# Substitutions in a nanobody against an Oxalobacteraceae helix-turn-helix protein

The starting design is a 126-residue nanobody that sits across loops and helices of a helix-turn-helix protein from Oxalobacteraceae. Every structure and outcome here is a prediction, with no laboratory measurement behind it.

Target sequence, possibly a single domain: MQFNKNQFGVPQYPHDDARRLFVLASAIDLLERPTSSAIDDLTGIDKTTIDSEVDKLREQYGMVIHKFGEIYRIESWGKILNKEIVAKAMKAED

Starting design: QVQLVETGGGLVQPGGSLRLSCTASGFPISSFLMRWVRQAPGKGLEWLSGIIGRNDFTTYADSVKGRFTISRDNAKNTLYLQMNSLQPDDTAVYFCAAANLDGSGRSSRGGAPDYWGQGTQVTVSS

Folding the sequences together gives this model.
């Protein structure tokens, strides 16, 4: 199944699709200044939901993600995800 | 004063290649999401490719994947599009565009400030 891409080429997965979380993780890794607003601008993921979606990455995938002021930072990918896996979702290469 | 200037368009035969350049002034392209967009005669805008991040993460529309390559030279503040295996339906005006994704307080629905070049014509014809 092929999903629409936004004006920046980011795939628009459904809210309940795990690949949406992978797009979020990839955006945090790729952006120079990954704030909720910048992530929303890039991905279309609503900025008001990003804290709770990041919690899912922490709790379900074992990622260590810190928020310093407004900036998210990945400190550890954990044992399930990595840059390459989430990049496939960002490129729609599954 | 922000400016984007595209060059490198022209007339090319089917199967040919062109390299487009987009030189930015007034901002560092390394801090912006840079992308190429085209508009064919009588059609809407079509996103083609984007590049973001320190490692030049690249994405492509399915219609151009494998034929087009986006790249940039941050020291020259220039974005490139290498276009190979061109066909008549690639005929369009090609624009480069830059979006500031630093969280400047704008809504995603209201759109980031978005800078566009004037476009360069690419014509693929026998």
């Amino acid at each position: 199944m092929q999903f629409n891409k936004n004006q920046f080429g980011v795939p628009q997965y459904p809210h309940d699709d795990a690949r949406r979380l992978f797009v979020l993780a990839s955006a945090i890794d790729l952006l120079e200044r990954p704030t909720s607003s910048a992530i929303d601008d890039l991905t279309g993921i609503d900025k008001t939901t990003i804290d709770s979606e990041v919690d899912k990455l922490r709790e379900q995938y074992g990622m260590v993600i810190h928020k310093f002021g407004e900036i998210y930072r990945i400190e550890s990918w954990g044992k399930i995800l990595n840059k390459e896996i989430v990049a496939k979702a960002m490129k729609a290469e599954d | 004063q922000v400016q984007l200037v595209e060059t490198g368009g022209g007339l090319v035969q089917p199967g040919g290649s062109l390299r487009l350049s987009c030189t930015a002034s007034g901002f560092p392209i390394s801090s912006f999401l840079m992308r190429w967009v085209r508009q064919a005669p009588g059609k809407g805008l079509e996103w083609l490719s984007g590049i973001i991040g320190r490692n030049d993460f690249t994405t492509y529309a399915d219609s151009v994947k494998g034929r087009f390559t986006i790249s940039r030279d941050n020291a020259k503040n220039t974005l490139y599009l290498q276009m190979n295996s061109l066909q008549p339906d690639d005929t369009a005006v090609y624009f480069c565009a830059a979006a500031n994704l630093d969280g400047s307080g704008r809504s995603s629905r209201g759109g980031a400030p978005d800078y566009w070049g004037q476009g360069t014509q690419v014509t693929v014809s026998s």

Numbering runs sequentially along each chain rather than following an antibody scheme. The target's loop residue F8 lies against binder L33 and R35 (CDR1), W47 (framework) and A99 (CDR3). Binder F57 (CDR2) covers a helical patch of target L30, A87, M90 and K91, while binder L101 (CDR3) meets target L31, D41 and L42. Binder R54 forms a salt bridge with target E32, and binder Y60, D62 and D102 hydrogen-bond to target K5, Q2 and R33, respectively.

Each trial modifies the reference, meaning the best design so far, and is compared with it.

## Trial 1: R54H

Q: What happens when the binder's CDR2 takes R54H?

A: The substitution is predicted to be tolerated, and the starting design remains the reference. R54 pairs with target E32, whereas histidine makes no lasting contact. The salt bridge apparently contributes little.

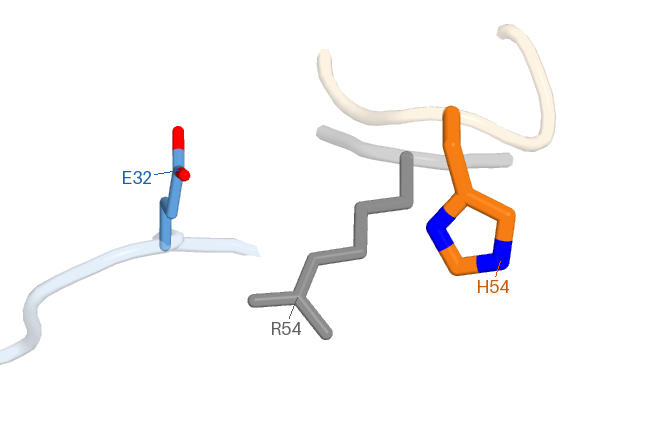
R54H near target E32, with the old side chain in gray, the new one in orange and the target in blue. Dashes in these pictures mark polar contacts in a single prediction; the discussion ignores those that don't recur across predictions.

## Trial 2: S30L and L33A

Q: How do S30L and L33A fare together in CDR1?

A: The pair ranks worse and is dropped. Binder position 30, previously free, now grazes target E32, and binder A33 still meets target F8. The pose shifts: binder S31 and R54 gain hydrogen bonds, but W47 leaves target F8 and G9, and F57 leaves target A87. Alanine may be too small to support the F8 ring, though neither substitution is tested alone.

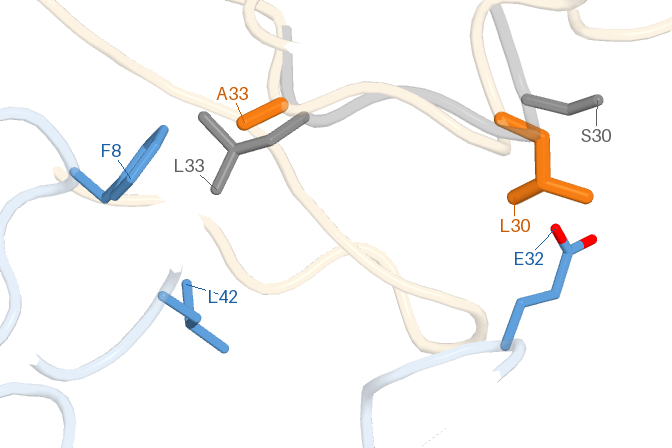
L33A and S30L with target F8, E32 and L42.

## Trial 3: R54E

Q: What does reversing a CDR2 charge with R54E do?

A: By the model, the variant is about as likely to bind, so the reference stands. The salt bridge to target E32 disappears, and glutamate finds no regular partner. Charge seems to matter little here.

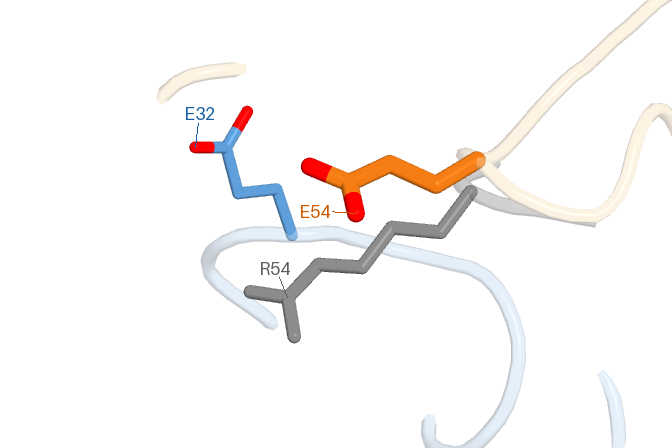
R54E beside target E32.

## Trial 4: F57D

Q: How does the design respond to F57D in CDR2?

A: It ranks far worse and is set aside. Phenylalanine rests on target L30, A87, M90 and K91, but with aspartate the binder cannot be placed reliably. A short, charged side chain probably suits this largely nonpolar patch poorly.

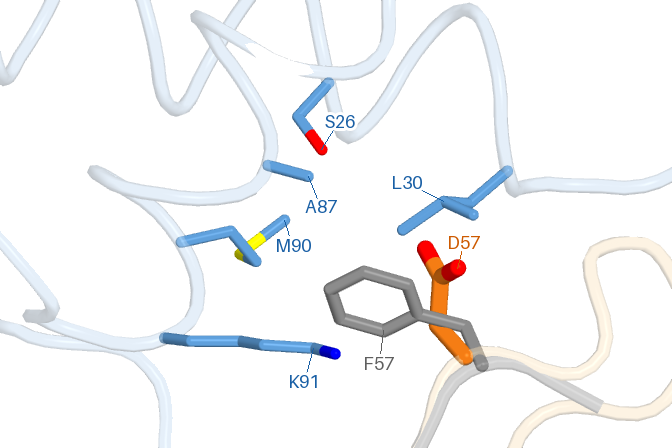
F57D laid onto the earlier design's pose, with target S26, L30, A87, M90 and K91.

## Trial 5: G53A and A112P

Q: What comes of combining G53A in CDR2 with A112P in CDR3?

A: The combination is superior by the score and becomes the reference. A112 has no persistent contact, while proline lies against target F8 and D41. Binder position 53 loses a faint contact with target L30, which binder I52 now engages. Proline's ring may add packing and stiffen CDR3, but the credit cannot be divided between the substitutions.

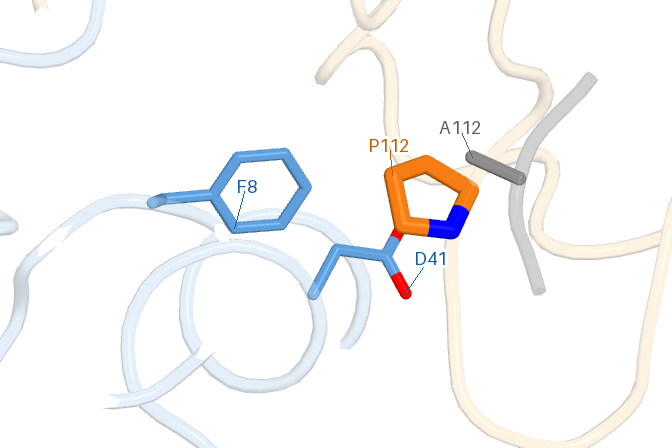
A112P with target F8 and D41.

## Trial 6: R35H

Q: What is the effect of R35H in CDR1?

A: It is predicted to be severely damaging, so R35 stays. Both side chains touch target F8, but only arginine hydrogen-bonds to the target's Q7 backbone. In the variant, binder W47 bonds to that backbone instead, R109 pairs with target D40, and P112 leaves target D41. The shorter histidine may disturb how the surrounding residues fit.

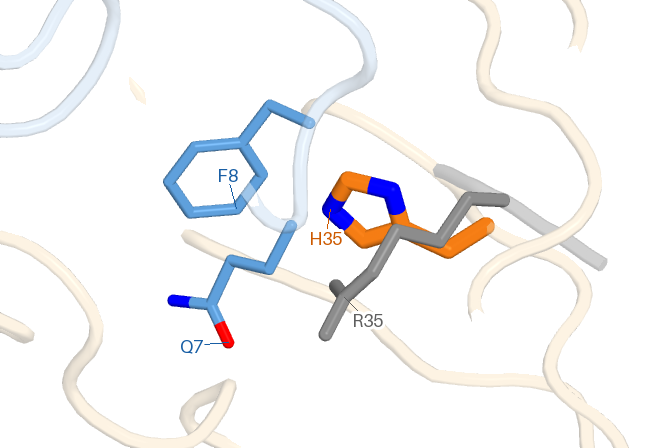
R35H with target Q7 and F8.

## Trial 7: F57D and G103L

Q: How does F57D perform alongside G103L in CDR3?

A: The model makes this variant far less likely to bind, and neither substitution is kept. In the reference, F57 covers its helical patch and G103 skims target T35, S37 and A38. The variant has no dependable pose. F57D could account for this, given trial 4, so leucine's effect is unknown.

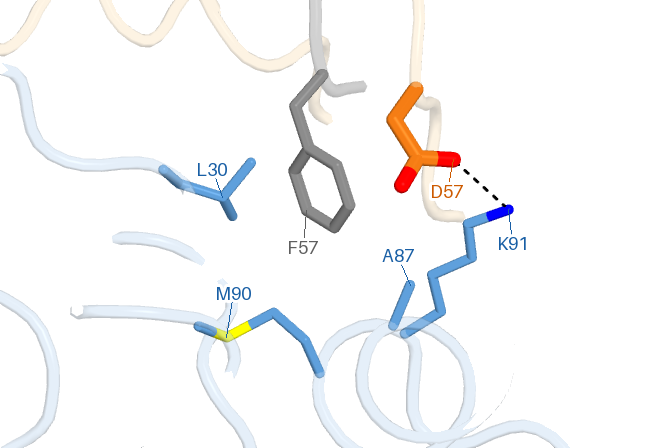
F57D with target L30, A87, M90 and K91.

## Trial 8: R109T and P112Q

Q: Where do R109T and P112Q, both in CDR3, leave the design?

A: It is inferior by the score, and the reference holds. Binder position 109 has no stable contact either way, while Q112 gives up proline's packing against target F8 and D41. Binder L101 trades target L31 for F8, and R35 gains a hydrogen bond to target Q7. The lost proline is the likelier cause, although it is not isolated.

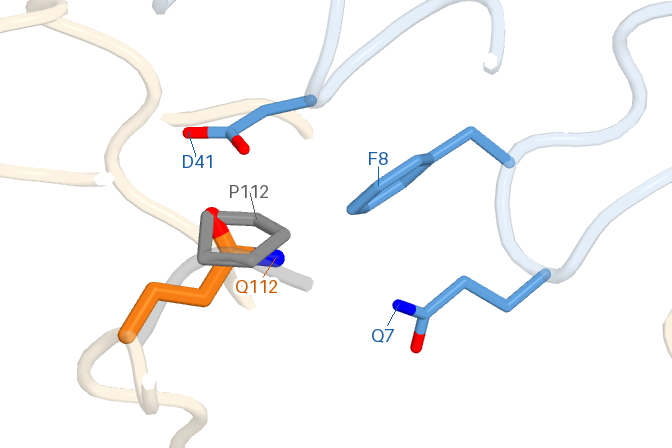
P112Q with target Q7, F8 and D41.

## Trial 9: S31R and T58Y

Q: What follows from S31R in CDR1 plus T58Y in CDR2?

A: The variant ranks about level and is not carried forward. Unlike serine, the new arginine reaches target E32 and forms a salt bridge. Tyrosine, like threonine, only brushes target K91. Unless the two effects cancel, pairing with E32 again seems to offer little.

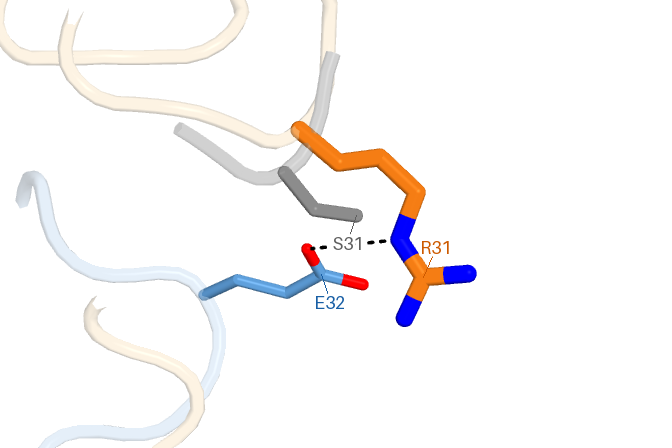
S31R beside target E32.

## Trial 10: R54H

Q: How does R54H behave with A53 and P112 in place?

A: It is again predicted to be tolerated, leaving the reference unchanged. Here R54 simply leans on target E32. Histidine does likewise and adds a hydrogen bond to the target's L30 backbone, with no evident benefit.

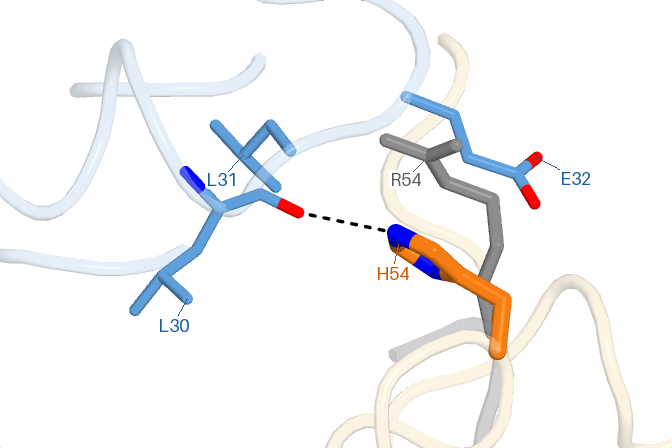
R54H with target L30, L31 and E32.

## Trial 11: F57L

Q: What does F57L do in CDR2?

A: It ranks worse, so F57 is retained. Leucine keeps target L30, M90 and K91 but misses A87, and binder R54 loses touch with target E32. The penalty is milder than with aspartate, suggesting that nonpolar character helps and that the larger aromatic ring fills the patch better.

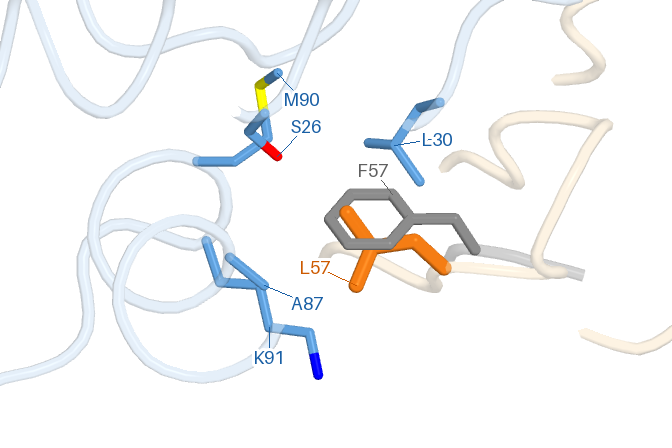
F57L with target S26, L30, A87, M90 and K91.

## Trial 12: D102G

Q: What is the result of D102G in CDR3?

A: The substitution is predicted to be advantageous and joins the reference. Aspartate only grazes target T35 and A38, and glycine shows no consistent contact in this comparison, but neighboring binder L101 now reaches target F8. Glycine's flexibility may let the loop settle, or removing a negative charge near target D41 may help.

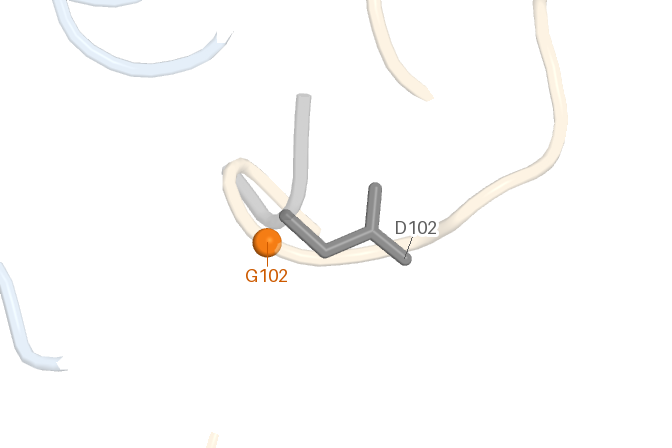
D102G, with no target residue close enough to be drawn.

## Trial 13: T58A

Q: How does T58A in CDR2 compare?

A: The variant is more likely to bind, by the model, and becomes the reference. Either side chain makes only glancing contact with target K91. Binder R54 gains a hydrogen bond to the target's L31 backbone, while R35 loses its bond to the target's Q7 backbone. These contacts do not clearly explain the gain.

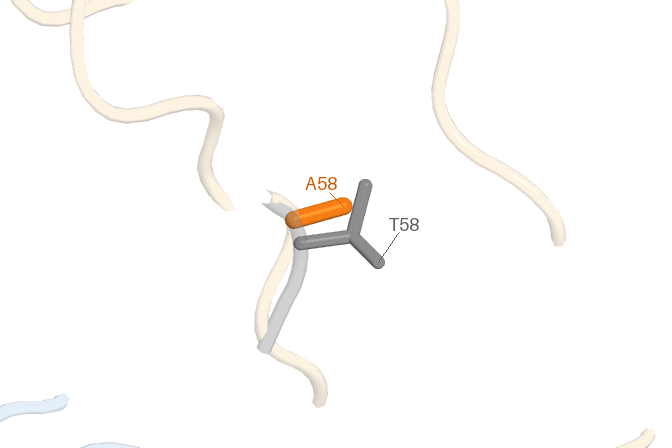
T58A, with no target residue near enough to be shown.

## Trial 14: R35Y and F57E

Q: What happens with R35Y in CDR1 and F57E in CDR2?

A: The pair is far inferior by the score and is discarded. In the reference, R35 meets target F8 and F57 covers the helical patch, but no trustworthy pose emerges for the variant. Glutamate plausibly shares aspartate's mismatch with that patch, though this trial cannot separate the substitutions.

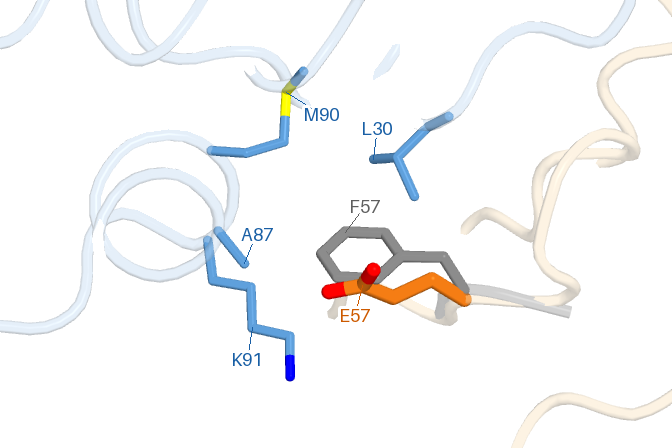
F57E laid onto the earlier design's pose, with target L30, A87, M90 and K91.

## Trial 15: R35Y

Q: What does R35Y do by itself?

A: It ranks far worse, and the reference keeps arginine. Tyrosine still touches target F8, but binder P112 loses target F8 and D41, and binder R106 loses its salt bridge to D41. New contacts from binder W47 to target Q7, and from binder R109 to target D40 and G44, do not compensate. As with histidine, a ring replacing the flexible, charged arginine appears to unsettle CDR3.

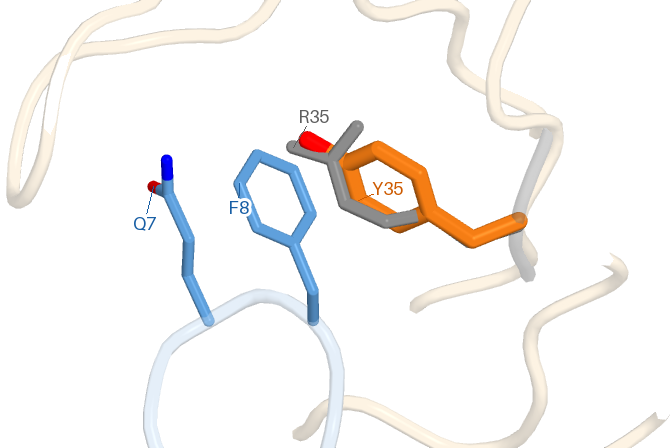
R35Y with target Q7 and F8.

## Trial 16: P112L

Q: How does the design take P112L in CDR3?

A: The substitution is predicted to be highly damaging and is not adopted. Leucine keeps proline's contact with target D41 but loses F8. A nonpolar side chain is evidently not enough, and proline's compact shape or backbone constraint probably matters.

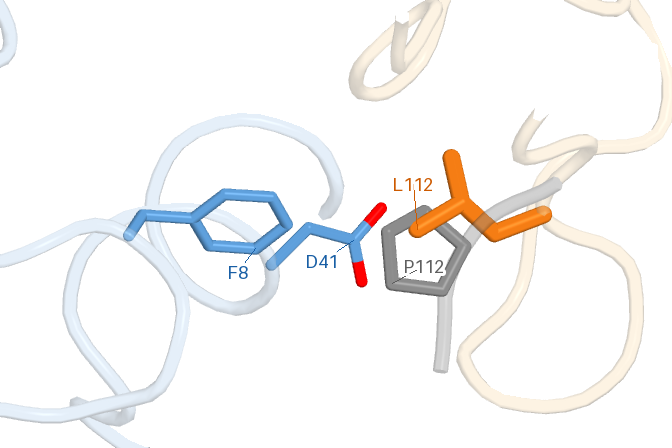
P112L with target F8 and D41.

## The final design and what the target wants

The best design overall comes from trial 13 and carries G53A, T58A, D102G and A112P. It ranks far better than the start, and its interface is predicted with confidence.

Final design: QVQLVETGGGLVQPGGSLRLSCTASGFPISSFLMRWVRQAPGKGLEWLSGIIARNDFATYADSVKGRFTISRDNAKNTLYLQMNSLQPDDTAVYFCAAANLGGSGRSSRGGPPDYWGQGTQVTVSS

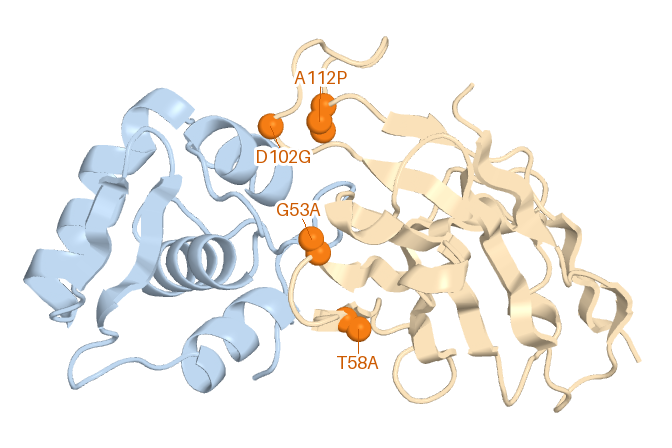
The whole final complex, with the target in pale blue, the binder in pale orange and the side chains that differ from the start as orange spheres.

The predictions favor a binder that encloses target F8, here with L33, R35, W47, A99, L101 and P112. Within that group, they prefer arginine at 35 and proline at 112. They also favor phenylalanine at binder 57, covering target L30, A87, M90 and K91, with binder I52 and T59 packing alongside.

Small residues are preferred beside these anchors, namely alanine at binder 58 and glycine at 102. In the final model, target D41 forms a hydrogen bond with the binder's G102 backbone and a salt bridge with R106, while framework residues Y60 and D62 hold target K5 and Q2. Binder 54 accepts arginine, histidine or glutamate, and salt bridges to target E32 bring no apparent advantage.

The predictions disfavor an acidic or smaller side chain at binder 57, histidine or tyrosine at 35, and leucine at 112. Glutamine at 112 and alanine at 33 also look unfavorable, though each is tested only alongside another substitution.